# Nanobody design against a bacterial cupin type-2 domain-containing protein

Target sequence: MKFENLFAPANTPTTDEVFEKLLSTSHFTLERIISTGQATPPGEWYNQEQDEWVILLSGSAGLLFEAQDTIQVLRPGDYVHIPAHLRHRVEWTDSSQPPVWLALHYKKTSPDN

Starting nanobody (both chains numbered sequentially): QVQLQESGGGLVQTGGSLRLSCKASGRTDIKILTAWSRQAPGKQREFVASILWIGDTTYYSGSVKGRFTVSRDNAKETVYLQMNDLKPEDSAVYYCAAIVIDEDDDDVTVTAYWGRGTQVTVSS

This is the structural model for those sequences.
Amino acid sequence: MKFENLFAPANTPTTDEVFEKLLSTSHFTLERIISTGQATPPGEWYNQEQDEWVILLSGSAGLLFEAQDTIQVLRPGDYVHIPAHLRHRVEWTDSSQPPVWLALHYKKTSPDN
Amino acid sequence: QVQLQESGGGLVQTGGSLRLSCKASGRTDIKILTAWSRQAPGKQREFVASILWIGDTTYYSGSVKGRFTVSRDNAKETVYLQMNDLKPEDSAVYYCAAIVIDEDDDDVTVTAYWGRGTQVTVSS
């Protein structure tokens, strides 16, 4: 068991997202997220205590932010900063090309810096 | 701060090869990834390839998979894009970008740095 693809193959179905912590310090956590077709359950929203910076590395997904009426489609290389307590949800993820995300969670100590 | 310098672009015939370099200079605390994108005239910028600095994992767009290879040399602070079997549709300005975590005692900042781009032209 030597080298494996760190991401699930695009054509291998999974029922759950796979989270892998790549680096953690006292100030932030960096993780990789592999998902297939998962969406935020109806009526639910993420509302996190920490800021999140996230980039899509593979696949595609749709994000919806509270107070927006348009789904934001992410493709590989697209990234976004999600401020703490900004409610958002994953409307869809591409099941044929499973999205791989890189997410950084951190607590911002200076709000405009 | 980080500066990125691309090199290796030029004119090449269909079926040829080029190797692009993206050299980072300046002080950085933690590099997360380096990515290559390209933009042809009148087209949207598109993802080409990326490499994570933790774990050496690479990703490719479908249009270049099997023809392009991204790699890095930590000692030279350089990421490479080896482009083989080039086609006219590969003609574009190629940009490298680096995502870096800058960490102060009290603050975490995620910053994207972009190079100026290097032109690749593939003739018929």

All structures and binding effects here are computational predictions, not measurements.

## Mutant 1

Predicted affinity after L to R at position 33, E to P at 103 and D to W at 105: greatly reduced. No reliable complex emerges. In the starting design, CDR1's L33 rests on target I55, a greasy spot probably unsuited to arginine. In CDR3, E103 hydrogen-bonds to target T25 and lies against H27 and F28, while D105 grazes H27.

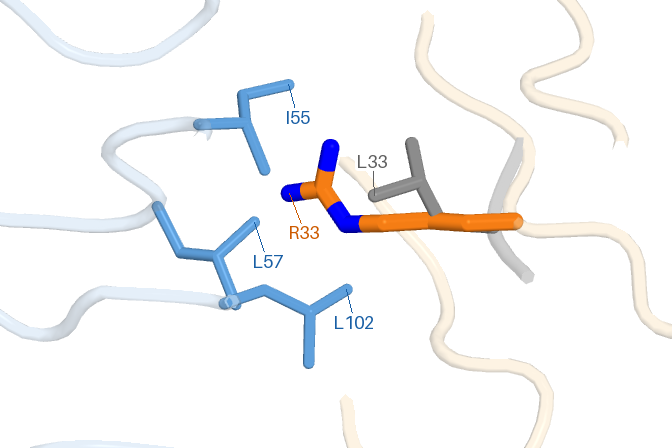
L to R at 33, overlaid on the earlier pose near target I55, L57 and L102 (old side chain gray, new orange, target blue). Here and below, any dashes link polar atoms that lie close in one sampled model; a bond that most other predictions lack is treated as absent in the text.

## Mutant 2

Carrying L to I at position 52, I to L at 101, E to V at 103 and A to L at 112, the binder is expected to attach about as firmly. CDR2's I52 adds target L102 to its L57 contact. In CDR3, L101 keeps target F28 and L104, L112 settles on Y79, and V103 loses T25 and F28. Gains and losses may cancel.

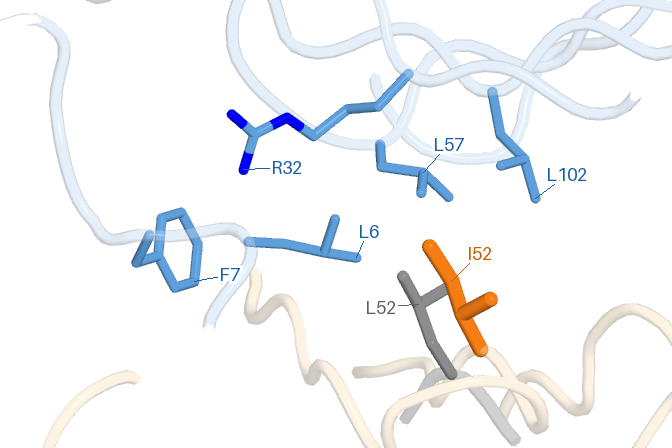
L to I at 52, near target L57 and L102.

## Mutant 3

This mutant has I to V at position 99 and I to P at 101. Predicted call: sharply reduces binding. The pose is uncertain. These CDR3 isoleucines normally cover target W53, F28 and L104; valine offers less surface, and proline may distort the loop.

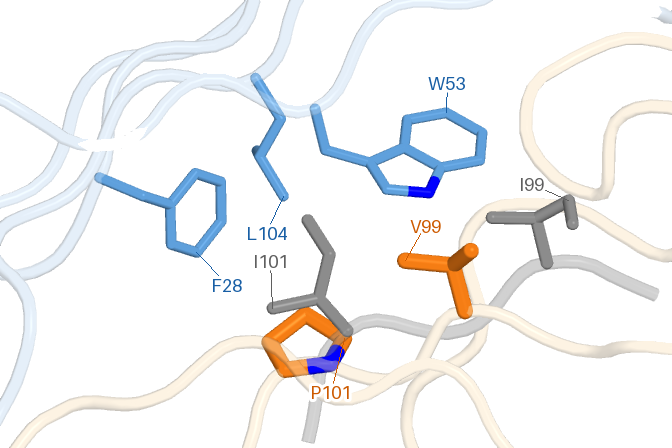
I to V at 99 and I to P at 101, with target F28, W53 and L104.

## Mutant 4

Modelled affinity after I to L at position 99 and D to E at 104: reduced. No dependable pose results. Since CDR3's D104 has no stable target contact, suspicion falls on position 99, where target W53 may prefer isoleucine's shape.

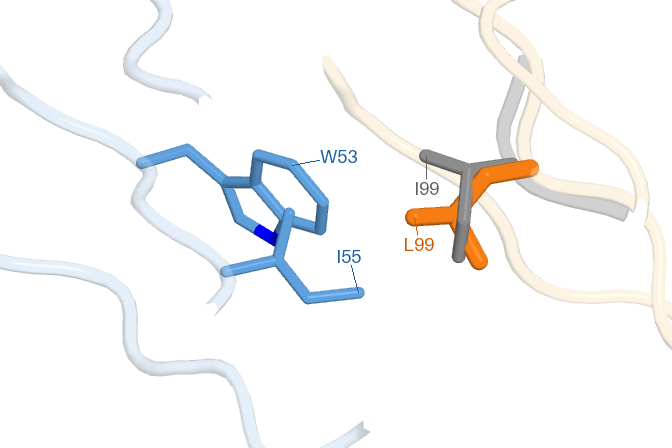
I to L at 99, beside target W53 and I55.

## Mutant 5

With D to V at position 104 and D to E at 107, the binder should, by prediction, hold about equally well. Position 104 stays clear of the target. CDR3's E107 only brushes target T109, so the old hydrogen bond there looks dispensable.

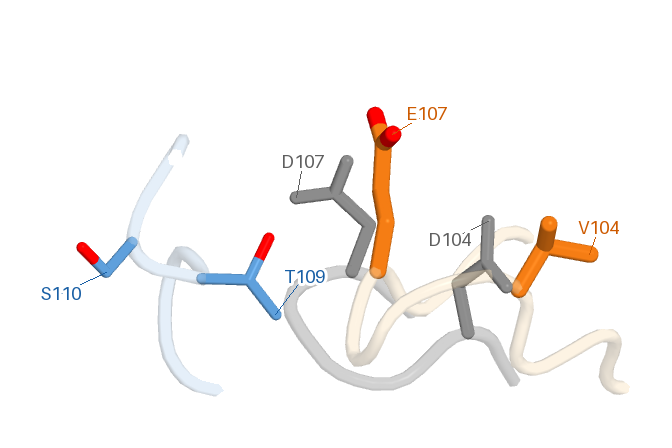
D to V at 104 and D to E at 107, near target T109 and S110.

## Mutant 6

Here the mutations are L to W at position 52, E to L at 103 and V to I at 108. Predicted call: severely weakens binding. The binder cannot be placed reliably. Tryptophan may be too bulky against target L57, and isoleucine may crowd the spot where CDR3's V108 meets target H27, F28 and Y106.

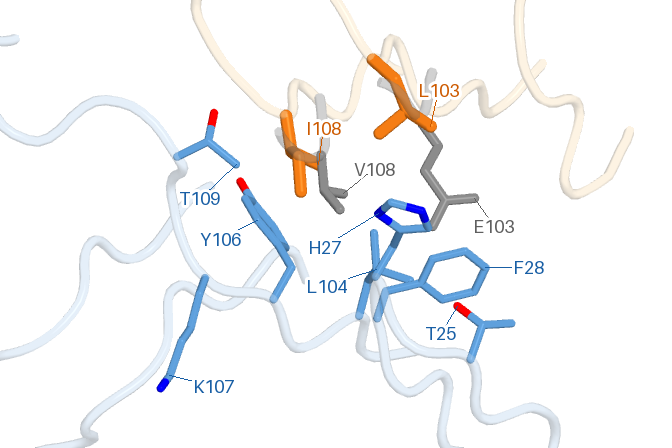
E to L at 103 and V to I at 108, near target H27, F28 and Y106.

## Mutant 7

Computed affinity after I to V at position 54, E to Y at 103 and D to E at 107: essentially unchanged. CDR2's shorter V54 leaves target L23 and only skims L22. Y103 still lies against target H27 and F28, and the hydrogen bonds to T25 and T109 disappear at no evident net cost.

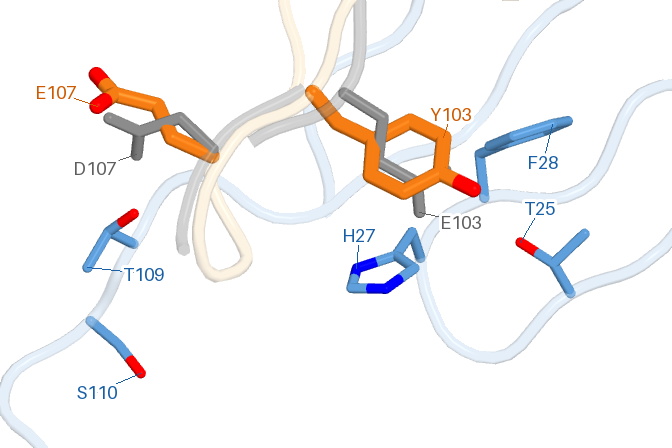
E to Y at 103 and D to E at 107, with target H27, F28 and T109.

## Mutant 8

Carrying I to P at position 32, Y to G at 59, I to G at 99 and D to N at 106, the binder is predicted to attach far less firmly. Its placement is unresolved. The glycines remove CDR2's cover of target L57, S58 and V100 and CDR3's cover of W53, probably sacrificing much hydrophobic burial.

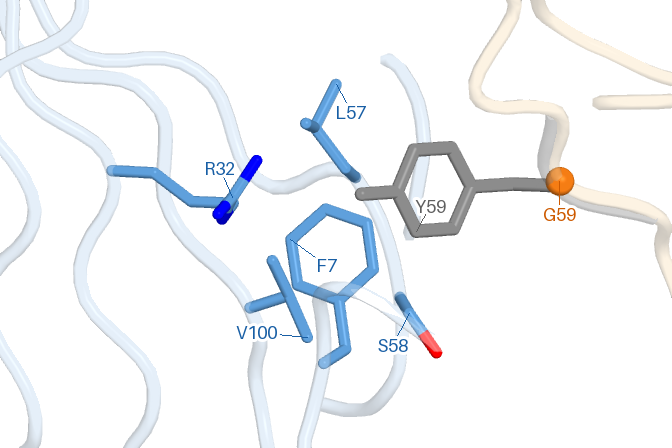
Y to G at 59, overlaid on the earlier pose near target L57, S58 and V100.

## Mutant 9

This mutant combines I to F at position 32, L to G at 33, I to Y at 54 and Y to R at 59. Predicted call: reduces binding. No trustworthy pose appears. All these side chains normally meet aliphatic target residues, with CDR1's I32 on L30 and L102. Added bulk, a cavity or a charge could each spoil that fit.

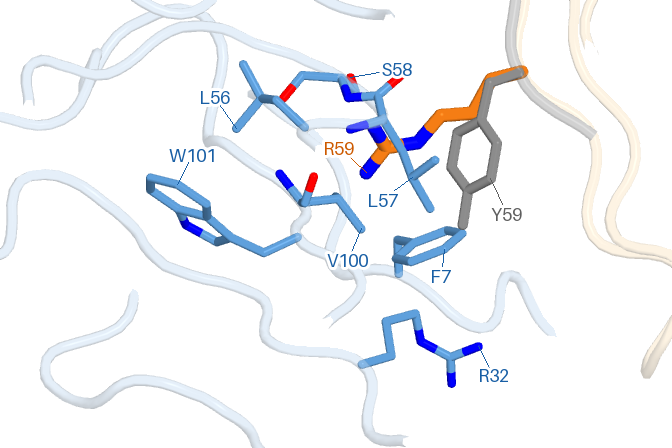
Y to R at 59, overlaid on the earlier pose near target R32, L57 and V100.

## Mutant 10

Expected affinity after I to G at position 30, K to R at 31, E to D at 103 and V to N at 108: much lower. The complex is poorly defined. Glycine removes CDR1's contact with target L23 and F28, and polar asparagine seems a poor partner for the rings around binder V108.

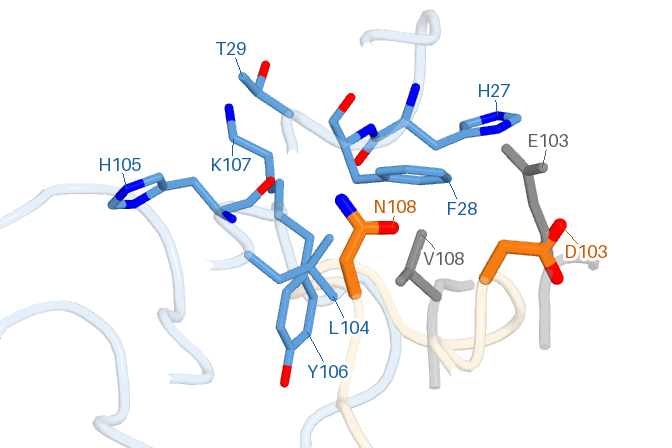
E to D at 103 and V to N at 108, overlaid on the earlier pose near target H27, F28 and Y106.

## Mutant 11

With D to T at position 105, D to P at 106, D to Q at 107 and V to P at 110, the binder is expected to attach less firmly. There is no convincing pose. Prolines may reshape CDR3, disturbing D106's backbone hydrogen bond to target T109 and V110's contact with target W53.

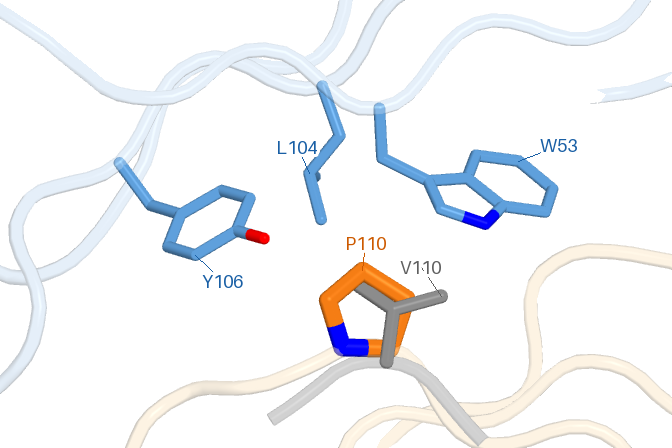
V to P at 110, near target W53, L104 and Y106.

## Mutant 12

The mutations are I to D at position 32, L to P at 52, D to N at 106 and D to G at 107. Predicted call: greatly weakens binding. The pose is again unreliable. Aspartate would bring charge against target L30 and L102, and proline may bend CDR2 near target L57.

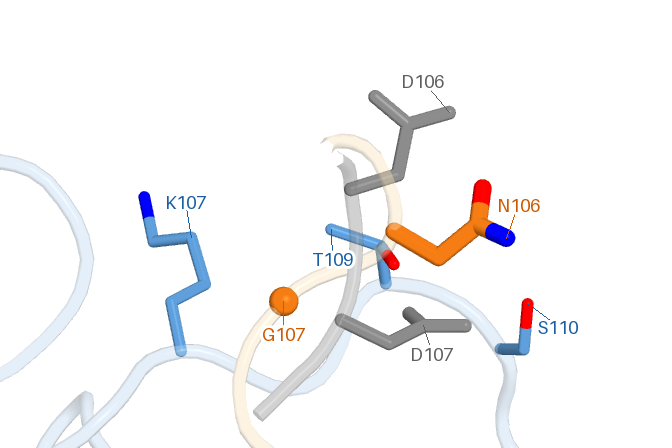
D to N at 106 and D to G at 107, overlaid on the earlier pose near target K107 and T109.

## Mutant 13

Predicted affinity after E to D at position 103 and A to V at 112: improved. The shorter D103 hydrogen-bonds to target H27 instead of T25, while V112 rests on target Y79, which alanine hardly reached. Either could help, and both enter the working design.

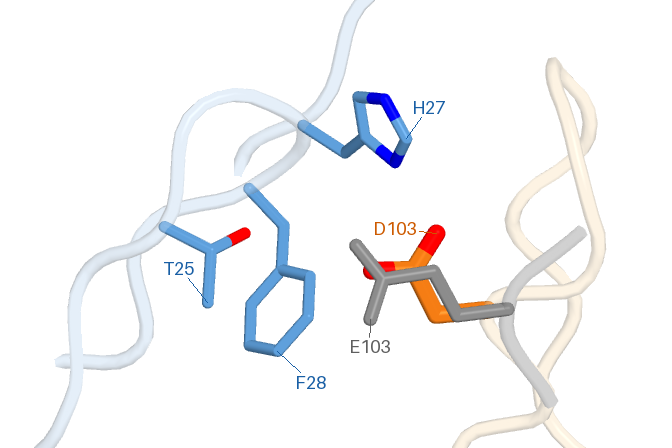
E to D at 103, with target T25, H27 and F28.

## Mutant 14

Carrying I to V at position 101 and D to E at 107, the binder is modelled to attach about as firmly as the working design. V101 still reaches target F28 and L104, so a smaller hydrophobe seems sufficient. Position 107 shifts from grazing target K108 to resting on T109. Neither mutation is kept.

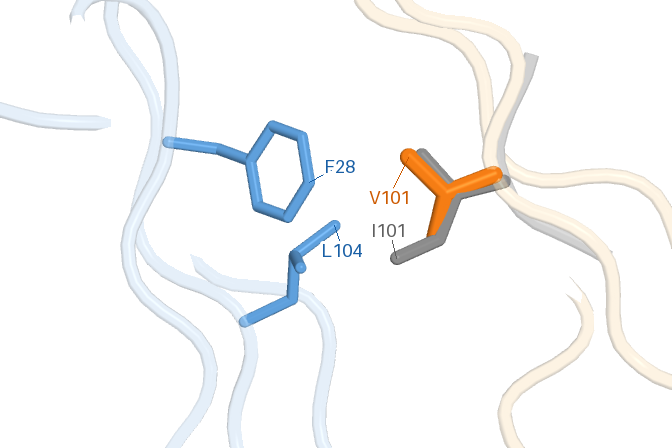
I to V at 101, against target F28 and L104.

## Mutant 15

This mutant has G to D at position 55, T to A at 57 and D to E at 107. Predicted call: enhances binding. In CDR2, D55 forms a salt bridge with target R32 where glycine made no lasting contact, while A57 gives up threonine's hydrogen bond to that arginine. E107 has no stable partner, making the charge pair the likeliest cause. This becomes the working design.

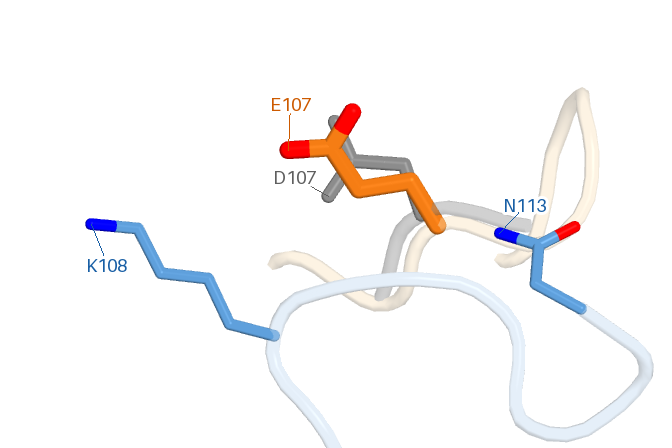
D to E at 107, near target K108 and N113.

## Mutant 16

Computed affinity after D to Y at position 55, Y to I at 59, I to L at 99 and V to G at 108: greatly reduced. No credible pose remains. The replacements cannot supply D55's salt bridge or Y59's hydrogen bond to target R32, and glycine leaves nothing to fit against target Y106.

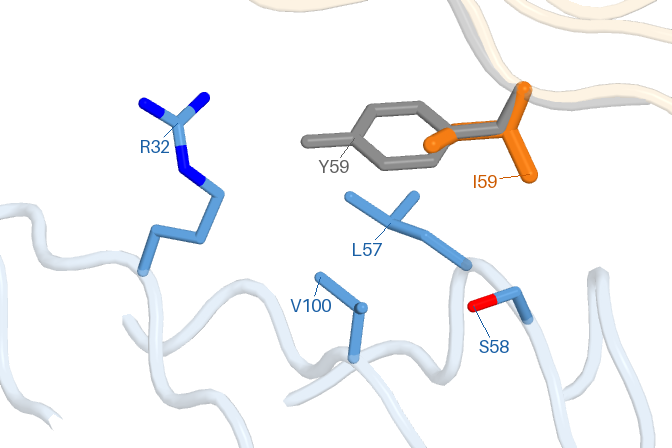
Y to I at 59, overlaid on the earlier pose near target R32, L57 and V100.

## Mutant 17

With I to L at position 99 and V to E at 108, the binder is predicted to hold much less firmly. L99 still touches target W53. E108 hydrogen-bonds to target H27 but abandons F28 and Y106, probably a poor trade. Leucine may share the blame, as every mutant carrying it fares worse.

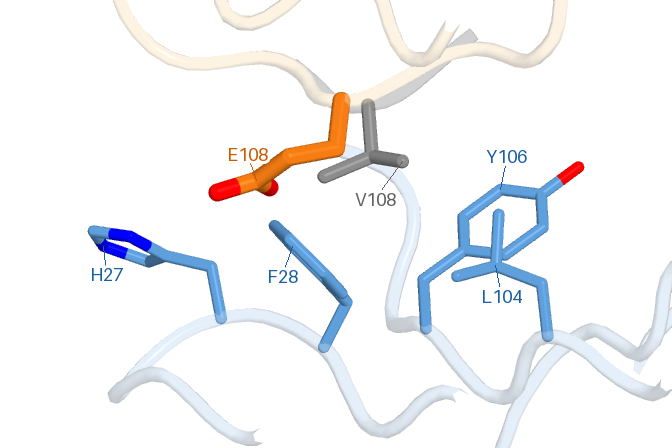
V to E at 108, with target H27, F28 and Y106.

## Mutant 18

Here the mutations are L to I at position 52, I to V at 54, I to V at 101 and D to Y at 103. Predicted call: strengthens binding. I52 nestles against target L22, L57 and L102, which leucine only grazed in the working design. Both valines keep their hydrophobic partners, and Y103 lies on target H27 without the hydrogen bond. Each residue appeared earlier in a neutral mutant, so the gain may depend on the combination. All are carried forward.

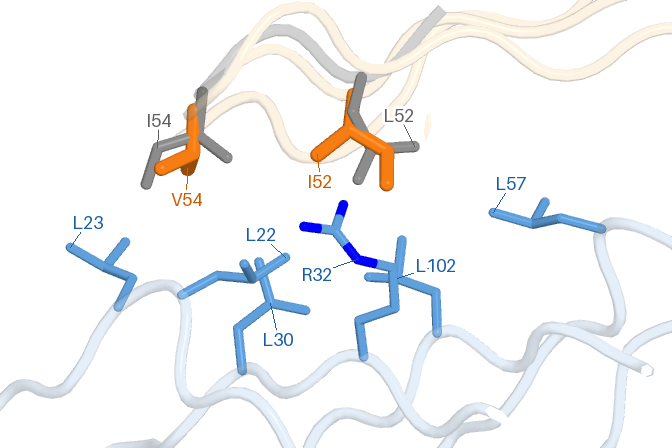
L to I at 52 and I to V at 54, among target L22, L23, L57 and L102.

## Mutant 19

Expected affinity after L to Y at position 33, V to L at 108 and V to I at 112: reduced. Y33 keeps target I55, L57 and L102, I112 keeps Y79, and L108 swaps H27 for F28. Elsewhere, binder I52 loses target L22 and binder V110 loses target Y106, suggesting that extra bulk displaces neighbouring contacts. The working design stands.

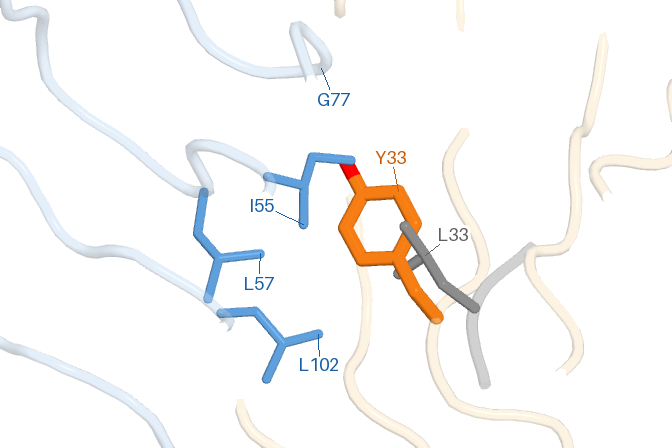
L to Y at 33, near target I55, L57 and L102.

## The final design

Mutant 18 is best overall, with a confidently modelled interface and far stronger predicted binding than the starting nanobody.

Final sequence: QVQLQESGGGLVQTGGSLRLSCKASGRTDIKILTAWSRQAPGKQREFVASIIWVDDATYYSGSVKGRFTVSRDNAKETVYLQMNDLKPEDSAVYYCAAIVVDYDDDEVTVTVYWGRGTQVTVSS

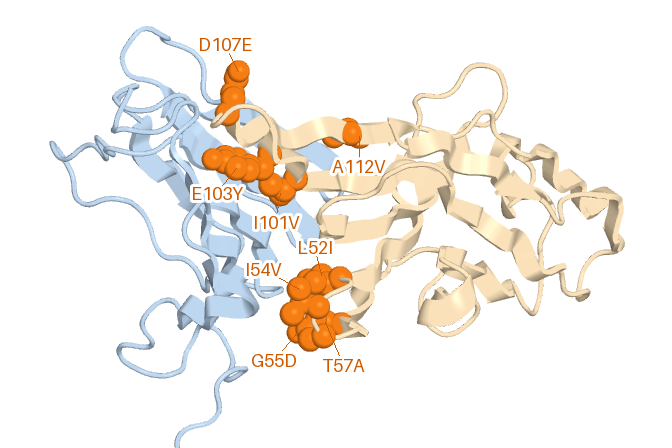
The final complex, with the target pale blue, the binder pale orange and mutated side chains as orange spheres.

## What this target wants

The predictions favor compact hydrophobic side chains across the target's strands, though no mutation was tested alone. In CDR1, I30, I32 and L33 cover target F28, L30 and I55. In CDR2, I52 and V54 meet the target's leucines, and Y59 covers L57 and V100. Framework F47 rests on target P76. In CDR3, I99 and V110 sit on target W53, V101 on F28 and L104, V108 on H27 and Y106, and V112 on Y79.

An acid at binder position 55, paired with target R32, is the favored charge. Position 103 accepts acidic, aromatic or small aliphatic residues, and 104 and 107 show some tolerance.

The predictions disfavor loop prolines and, at the hydrophobic contacts, glycine, charge or much larger side chains. Binder I32, L33, Y59, I99 and V108 look best left alone, since every mutant altering them is predicted to bind more weakly.